The target was a DUF2268 domain-containing protein from Bacillaceae.

Target sequence: MGTFDNNPFVAPFDQDRIALCLPIESGSSEILLVHELTHIVHAKTASLTSHWQRTIALTILEEGLATRVSKFLVPGEADERYIEHKENWLTSCIGKKEEIFKGILPYLEDDSSETVYKFTIGKGATNHEREAYYAGWEMVDTLLEQGVSFNDLARIKEKDIPILFKNLLIS

Starting minibinder sequence: MKIKFKKAKKKFVNKFLEKFIKSPKFKKVLSLLSSPKARYSVEIVPYELDGKDYYLVLVNKIEDV

This is the structural model for those sequences.
């Protein structure tokens, strides 16, 4: 059985409730649960529930926030534990950081299924899977270092994310 | 996309998950990301989608008092 069939996900349940959907066969960890709960609370805080298709920019923020909150609240592991889906992926992304950010830049406001696939589960601009996750991991860390709080991050409007992303390239 | 879940026959319990939703870490996610006055309701239920069983953690934001 492939691990893709056992992946948890978040989905609307009804008008008011959001579900974290955990296959009974999948393992649970505090890192995983904090990660997925972060998506739910973020969505409720920023009122994101009208559509589940997000721009790449919002996807970047959502995954950056979830990975960094999980590290913050469940500390003590190597960085790979919070973000990595396969061995050596994080190190490889770090080696291509600038190229990944530049490759995402033209798509920041795109919400098409093809582009979302490309930067989440497909192969992105540098042939890495999950480039949106890596970009979010770095962007959120930089914003936290600049004094932006988790609470502030959870309130950033989708339209404002591209400028924050672009500022990372300038610096 | 809206996914239609079918309520499953109740035959399984996840004690780890039940402890987690009452834990300080759960409460810290709420306090880090939402207002101090926000309240949430949370429940764990068994559901089925396409023949596969899930634990659903259902989360709703209750309006501030």
């Amino acid at each position: 059985m492939g691990t893709f069939d056992n992946n948890p996900f978040v989905a609307p349940f009804d008008q008011d409730r959001i579900a974290l959907c955990l296959p009974i066969e999948s393992g649970s960890s505090e890192i995983l649960l904090v990660h997925e709960l972060t998506h739910i609370v973020h969505a409720k805080t920023a009122s994101l529930t009208s559509h589940w298709q997000r721009t790449i920019a919002l996807t970047i923020l959502e995954e950056g926030l979830a990975t960094r909150v999980s590290k913050f609240l469940v500390p003590g592991e190597a960085d790979e534990r919070y973000i990595e889906h396969k061995e050596n992926w994080l190190t490889s992304c770090i080696g291509k950081k600038e190229e990944i950010f530049k490759g995402i830049l033209p798509y920041l406001e795109d919400d098409s299924s093809e582009t979302v696939y490309k930067f989440t589960i497909g192969k992105g601009a540098t042939n890495h899977e999950r480039e949106a996750y890596y970009a979010g991991w770095e962007m959120v860390d930089t914003l936290l270092e600049q004094g932006v709080s988790f609470n502030d991050l959870a309130r950033i409007k989708e339209k404002d994310i591209p400028i924050l992303f672009k500022n990372l390239l300038i610096s | 996309m809206k996914i239609k879940f079918k309520k499953a026959k109740k035959k399984f319990v996840n004690k780890f998950l039940e402890k987690f939703i009452k834990s300080p870490k759960f409460k810290k996610v709420l306090s880090l990301l939402s207002s101090p006055k926000a309240r949430y309701s949370v429940e764990i239920v068994p559901y089925e989608l396409d023949g596969k069983d899930y634990y659903l953690v259902l989360v709703n934001k209750i309006e501030d008092v």

All structures and outcomes described here were computed, and none was verified by experiment.

## Candidate 1: positions 21, 30 and 40

With leucine in place of Ile21, phenylalanine in place of Leu30 and tryptophan in place of Tyr40, the binder was predicted to bind more tightly than the starting design. In its second helix, Leu30 had only grazed target Val41, whereas Phe30 packed against target Leu37 and Val41. On its second strand, Trp40 kept the contact with target Lys44 and also reached Val41. Neither residue at position 21, in the first helix, made steady contact. The larger rings probably covered this hydrophobic helix face better, although no mutation was tested alone. This became the working design.

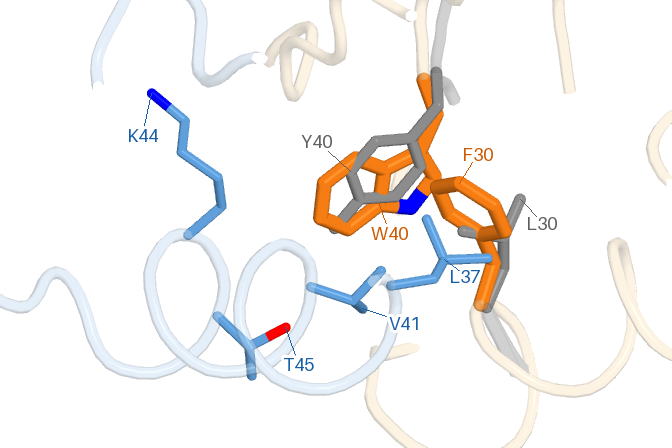
Tryptophan in place of Tyr40 and phenylalanine in place of Leu30 (old side chains gray, new orange), with target Leu37, Val41, Lys44 and Thr45 in blue. Dashes in these pictures mark polar contacts in a single prediction; the discussion ignores those that don't recur across predictions.

## Candidate 2: positions 47, 61 and 64

Lysine in place of Tyr47, leucine in place of Lys61 and lysine in place of Asp64 left predicted binding about the same. Binder positions 47 and 64 lacked steady contacts before and after, and Leu61, on the third strand, lay against target Lys44 as the lysine had. The mutations were not kept.

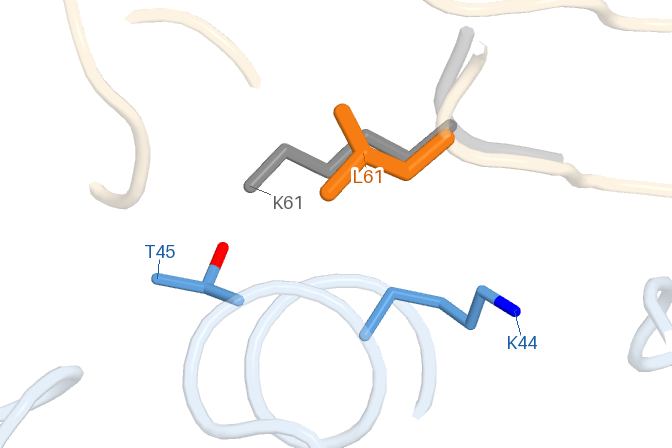
Leucine in place of Lys61, with target Lys44 and Thr45.

## Candidate 3: position 61

On its own, leucine in place of Lys61 was predicted to bind about as tightly as the working design, which was retained. Both side chains rested on target Lys44, suggesting that a hydrocarbon stretch sufficed and charge mattered little.

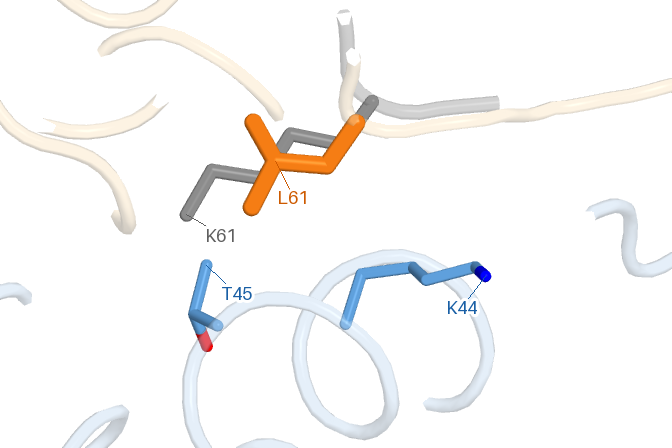
Leucine in place of Lys61, beside target Lys44 and Thr45.

## Candidate 4: position 35

A binder with tryptophan in place of Ser35 was predicted to bind more weakly and was set aside. This loop serine had only brushed target Asn151 and Arg155. Tryptophan packed against both, but binder Leu33 lost its backbone hydrogen bond to target Thr45, and binder Lys61 left target Lys44. Accommodating the ring may have cost more than its contacts returned.

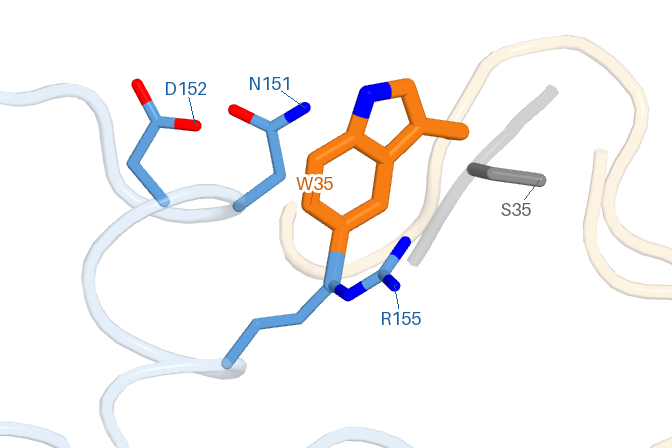
Tryptophan in place of Ser35, with target Asn151, Asp152 and Arg155.

## Candidate 5: positions 32, 34 and 59

Glycine in place of Leu32, alanine in place of Ser34 and alanine in place of Val59 gave a binder predicted to bind far more weakly. Previously, binder Leu32 had contacted target Phe72, Leu73 and Phe150, and both it and Ser34 had made backbone hydrogen bonds with target Asn151. Binder Val59 had paired with target Ile18 and touched Ile40. The candidate could not be placed reliably, so lost hydrophobic packing was only a plausible explanation. It was discarded.

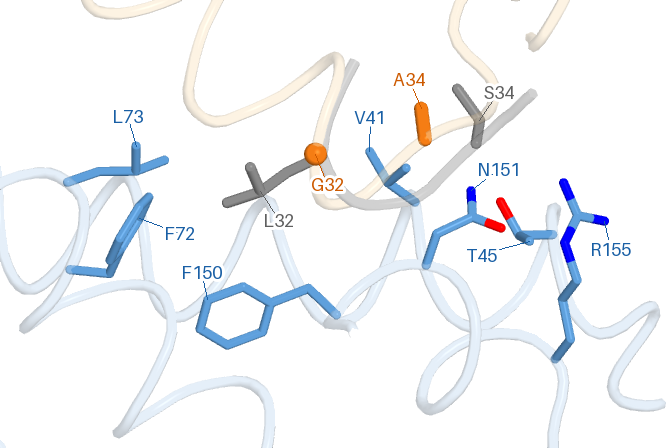
Glycine in place of Leu32 and alanine in place of Ser34, laid onto the earlier design's pose, with target Phe72, Leu73, Phe150 and Asn151.

## Candidate 6: position 10

With phenylalanine in place of Lys10, the binder was predicted to bind more tightly. Neither side chain at this loop position touched the target steadily, so the contacts did not explain the gain. Phe10 joined the working design.

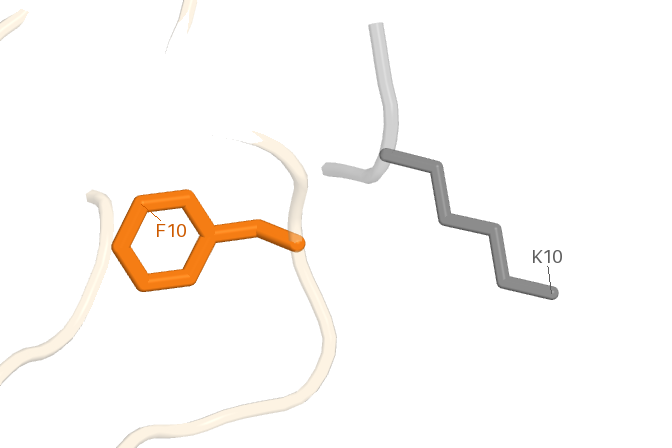
Phenylalanine in place of Lys10, with the old binder laid onto the new pose and no target residue close enough to draw.

## Candidate 7: position 17

Tyrosine in place of Leu17 made no appreciable difference to predicted binding. From the binder's first helix, leucine had contacted target Leu22 and Leu33. Tyrosine added target Pro8, Pro23 and Ser28 and a hydrogen bond to the Pro23 backbone, while binder Leu21 lost its contact with target Leu22. That loss, or the cost of burying a hydroxyl, may have offset the additions. Leu17 stayed.

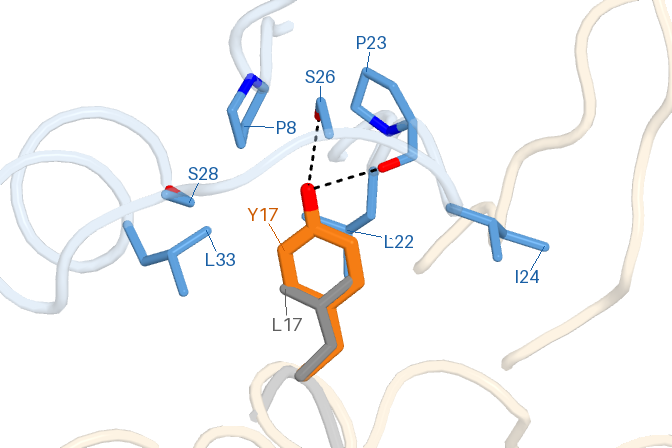
Tyrosine in place of Leu17, with target Pro8, Leu22, Pro23, Ser28 and Leu33.

## Candidate 8: position 30

The candidate carrying tyrosine in place of Phe30 was predicted to bind far more weakly. Phenylalanine had covered target Leu37 and Val41, but tyrosine retained only Val41. The two differ by a single hydroxyl, which probably suited this nonpolar surface poorly. Phe30 remained in the working design.

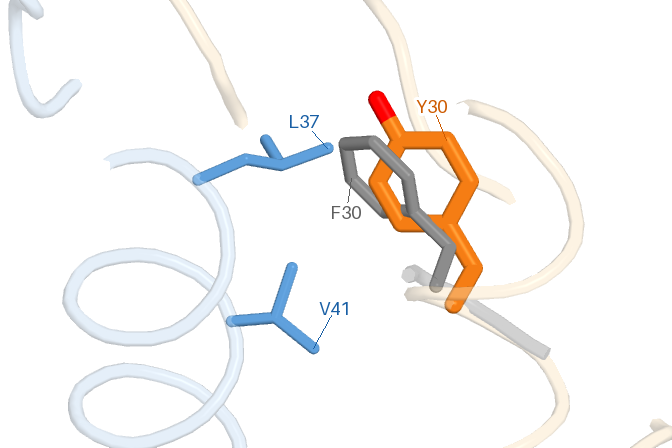
Tyrosine in place of Phe30, with target Leu37 and Val41.

## Candidate 9: position 16

Tyrosine in place of Phe16 yielded a binder predicted to bind more weakly, and was not kept. In the binder's first helix, Phe16 had rested on target Ser28, Ser29, Glu30 and Leu33, whereas tyrosine merely skimmed target Gly27. The site apparently did not accommodate the added polar group.

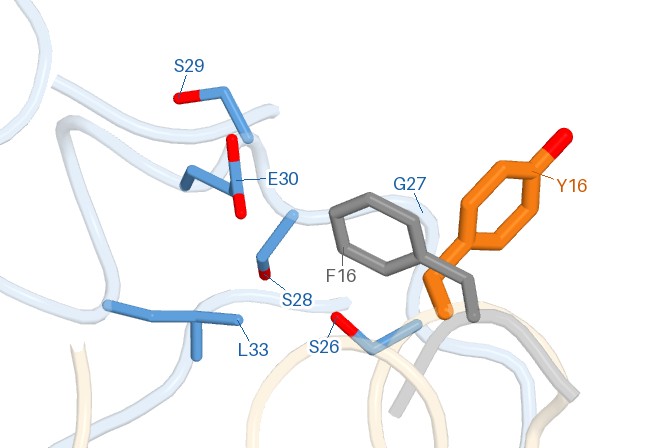
Tyrosine in place of Phe16, with target Gly27, Ser28, Ser29, Glu30 and Leu33.

## Candidate 10: positions 25, 29 and 58

This candidate combined arginine in place of Lys25, alanine in place of Val29 and serine in place of Leu58, and was predicted to bind far more weakly. Arginine preserved the salt bridge to target Glu30. Alanine kept target Leu37 but lost Thr38, Val41 and Leu73, and serine scarcely reached target Phe13, Arg17 and Ala19, which leucine had covered. Shrinking two hydrophobic side chains was the likely cause, though neither change was isolated. The working design stood.

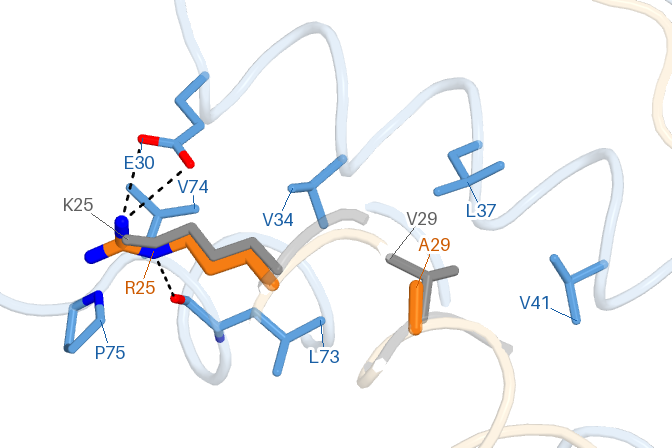
Arginine in place of Lys25 and alanine in place of Val29, with target Glu30, Leu37, Val41 and Leu73.

## Candidate 11: position 55

With isoleucine in place of Tyr55, the binder was predicted to bind more weakly. At this third-strand position, both residues paired with the backbone of target Leu22 and touched target Ile24, so local contacts offered no explanation. Contacts shifted elsewhere, with binder Val57 no longer packing against target Leu22. Tyr55 was retained.

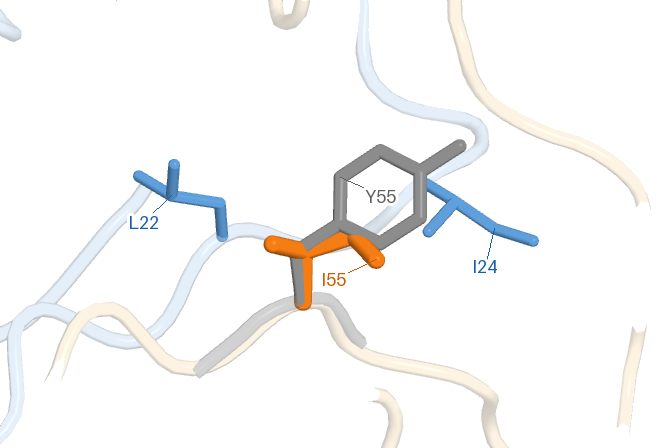
Isoleucine in place of Tyr55, with target Leu22 and Ile24.

## Candidate 12: position 33

A binder bearing tyrosine in place of Leu33 was predicted to bind far more weakly and was dropped. Leucine, ending the binder's second helix, had nestled among target Thr38, Val41, Leu65, Phe150 and Ala154. Tyrosine lost Thr38 and Leu65, and binder Leu32 and Ser34 lost their hydrogen bonds to target Asn151. The pocket seemed too confined for a longer, polar-tipped ring.

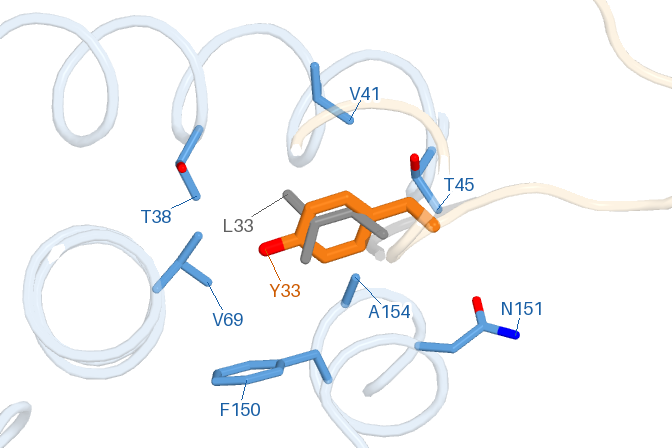
Tyrosine in place of Leu33, with target Thr38, Val41, Phe150, Asn151 and Ala154.

## Candidate 13: position 16

Given glutamate in place of Phe16, the binder was predicted to bind more weakly. The ring's contacts with target Ser28, Ser29, Glu30 and Leu33 vanished without steady replacements. As with tyrosine, a more polar side chain appeared unsuitable, and target Glu30 may also have repelled the charge. Phe16 stayed.

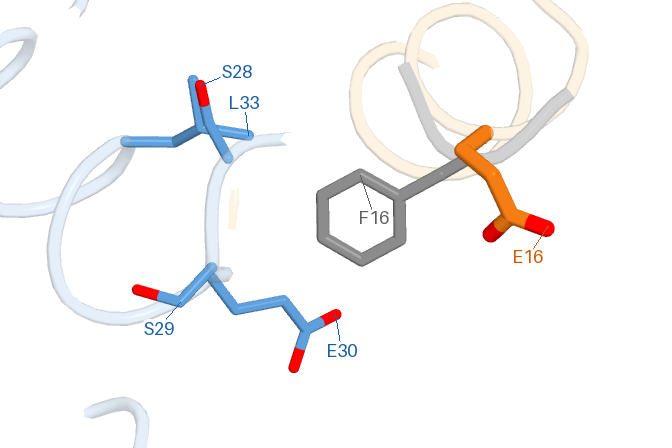
Glutamate in place of Phe16, with target Ser28, Ser29, Glu30 and Leu33.

## Candidate 14: position 59

Alanine in place of Val59, this time alone, produced a binder predicted to bind far more weakly. Valine's backbone hydrogen bond with target Ile18 and packing against target Ile40 gave way to glancing contacts, and binder Asn60 and Lys61 also lost packing. Valine, a good strand former, probably anchored this end of the third strand, and was retained. Its loss could also have contributed to the outcome of candidate 5.

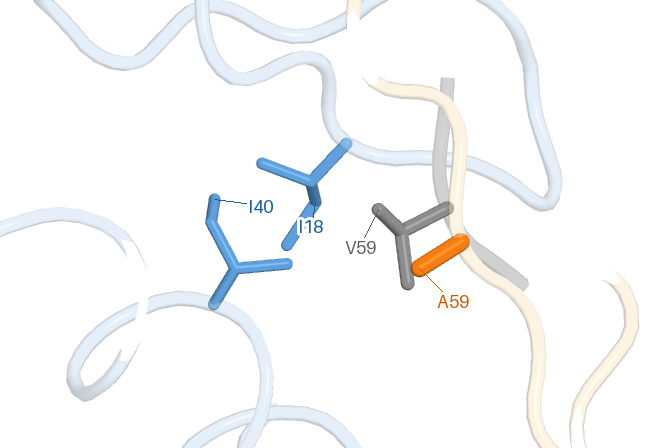
Alanine in place of Val59, with target Ile18 and Ile40.

## Candidate 15: positions 16, 54 and 59

With aspartate in place of Phe16, phenylalanine in place of Tyr54 and isoleucine in place of Val59, the binder was predicted to bind more weakly. Aspartate hydrogen-bonded to the backbone of target Ser28 but lost Ser29, Glu30 and Leu33. Binder Phe54 kept target Phe9, Cys21, Leu22 and Pro23 and added Phe4, while binder Ile59 preserved valine's contacts. Earlier results at position 16 made aspartate the likeliest cause, without proving it. None was carried forward.

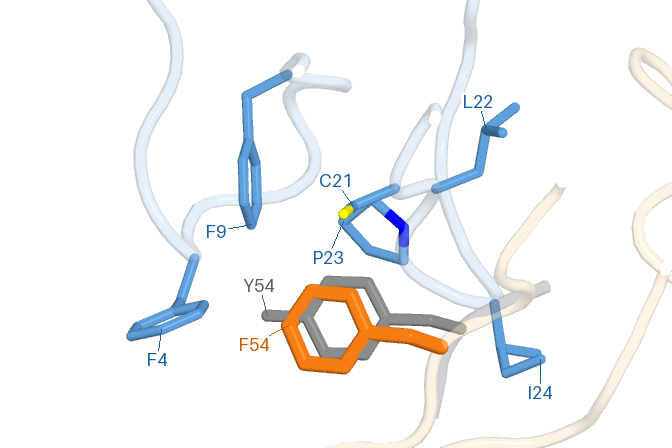
Phenylalanine in place of Tyr54, with target Phe4, Phe9, Cys21, Leu22 and Pro23.

## Candidate 16: positions 20, 25 and 56

Leucine in place of Phe20, tyrosine in place of Lys25 and aspartate in place of Leu56 together gave a binder predicted to bind far more weakly. Position 20 exchanged target Leu33 and Val34 for Leu22. Tyrosine added contacts with target Val34 and Leu73 but forfeited the salt bridge to Glu30. Aspartate lost leucine's packing against target Phe13 and Cys21. Any of these could have contributed, and none was adopted.

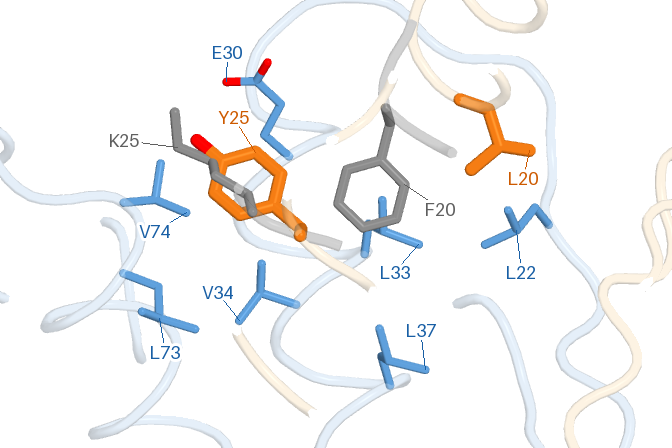
Tyrosine in place of Lys25 and leucine in place of Phe20, with target Leu22, Glu30, Leu33, Val34, Leu73 and Val74.

## The final design and what the predictions favored

The best design was candidate 6, carrying Phe10, Leu21, Phe30 and Trp40. Its interface was modelled with confidence, and it was predicted to bind far more tightly than the starting design.

Final sequence: MKIKFKKAKFKFVNKFLEKFLKSPKFKKVFSLLSSPKARWSVEIVPYELDGKDYYLVLVNKIEDV

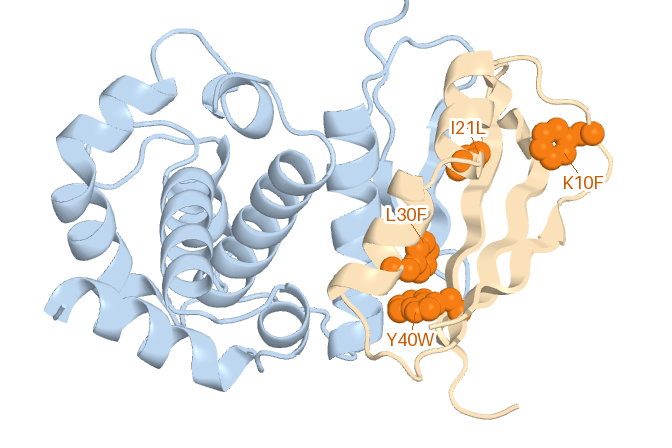
The whole final complex, with the target pale blue, the binder pale orange and side chains that differ from the start as orange spheres.

The predictions favored a binder strand whose positions 53, 55, 57 and 59 paired with the backbone of target Ile24, Leu22, Leu20 and Ile18, respectively. Along that binder strand, valine was strongly preferred to alanine at 59, and tyrosine was preferred to isoleucine at 55. An aromatic ring at 54 and leucines at 56 and 58 covered the surface around target Phe9, Phe13 and Cys21, although these positions were varied only in combinations.

Against the target's helices, the predictions favored well-fitting nonpolar side chains on the binder: phenylalanine at 16 and 30 and leucine at 33, with less direct support for Phe20, Val29, Leu32, Trp40 and a positive charge at 25 facing target Glu30. Binder Phe10 was also favored, despite making no steady contact, while position 61 accepted lysine or leucine.

The changes to avoid, according to the predictions, were tyrosine at binder positions 16, 30 or 33, an acidic residue at 16, tryptophan at 35, and small or polar replacements for the hydrophobic anchors. Additional contacts alone did not ensure tighter predicted binding.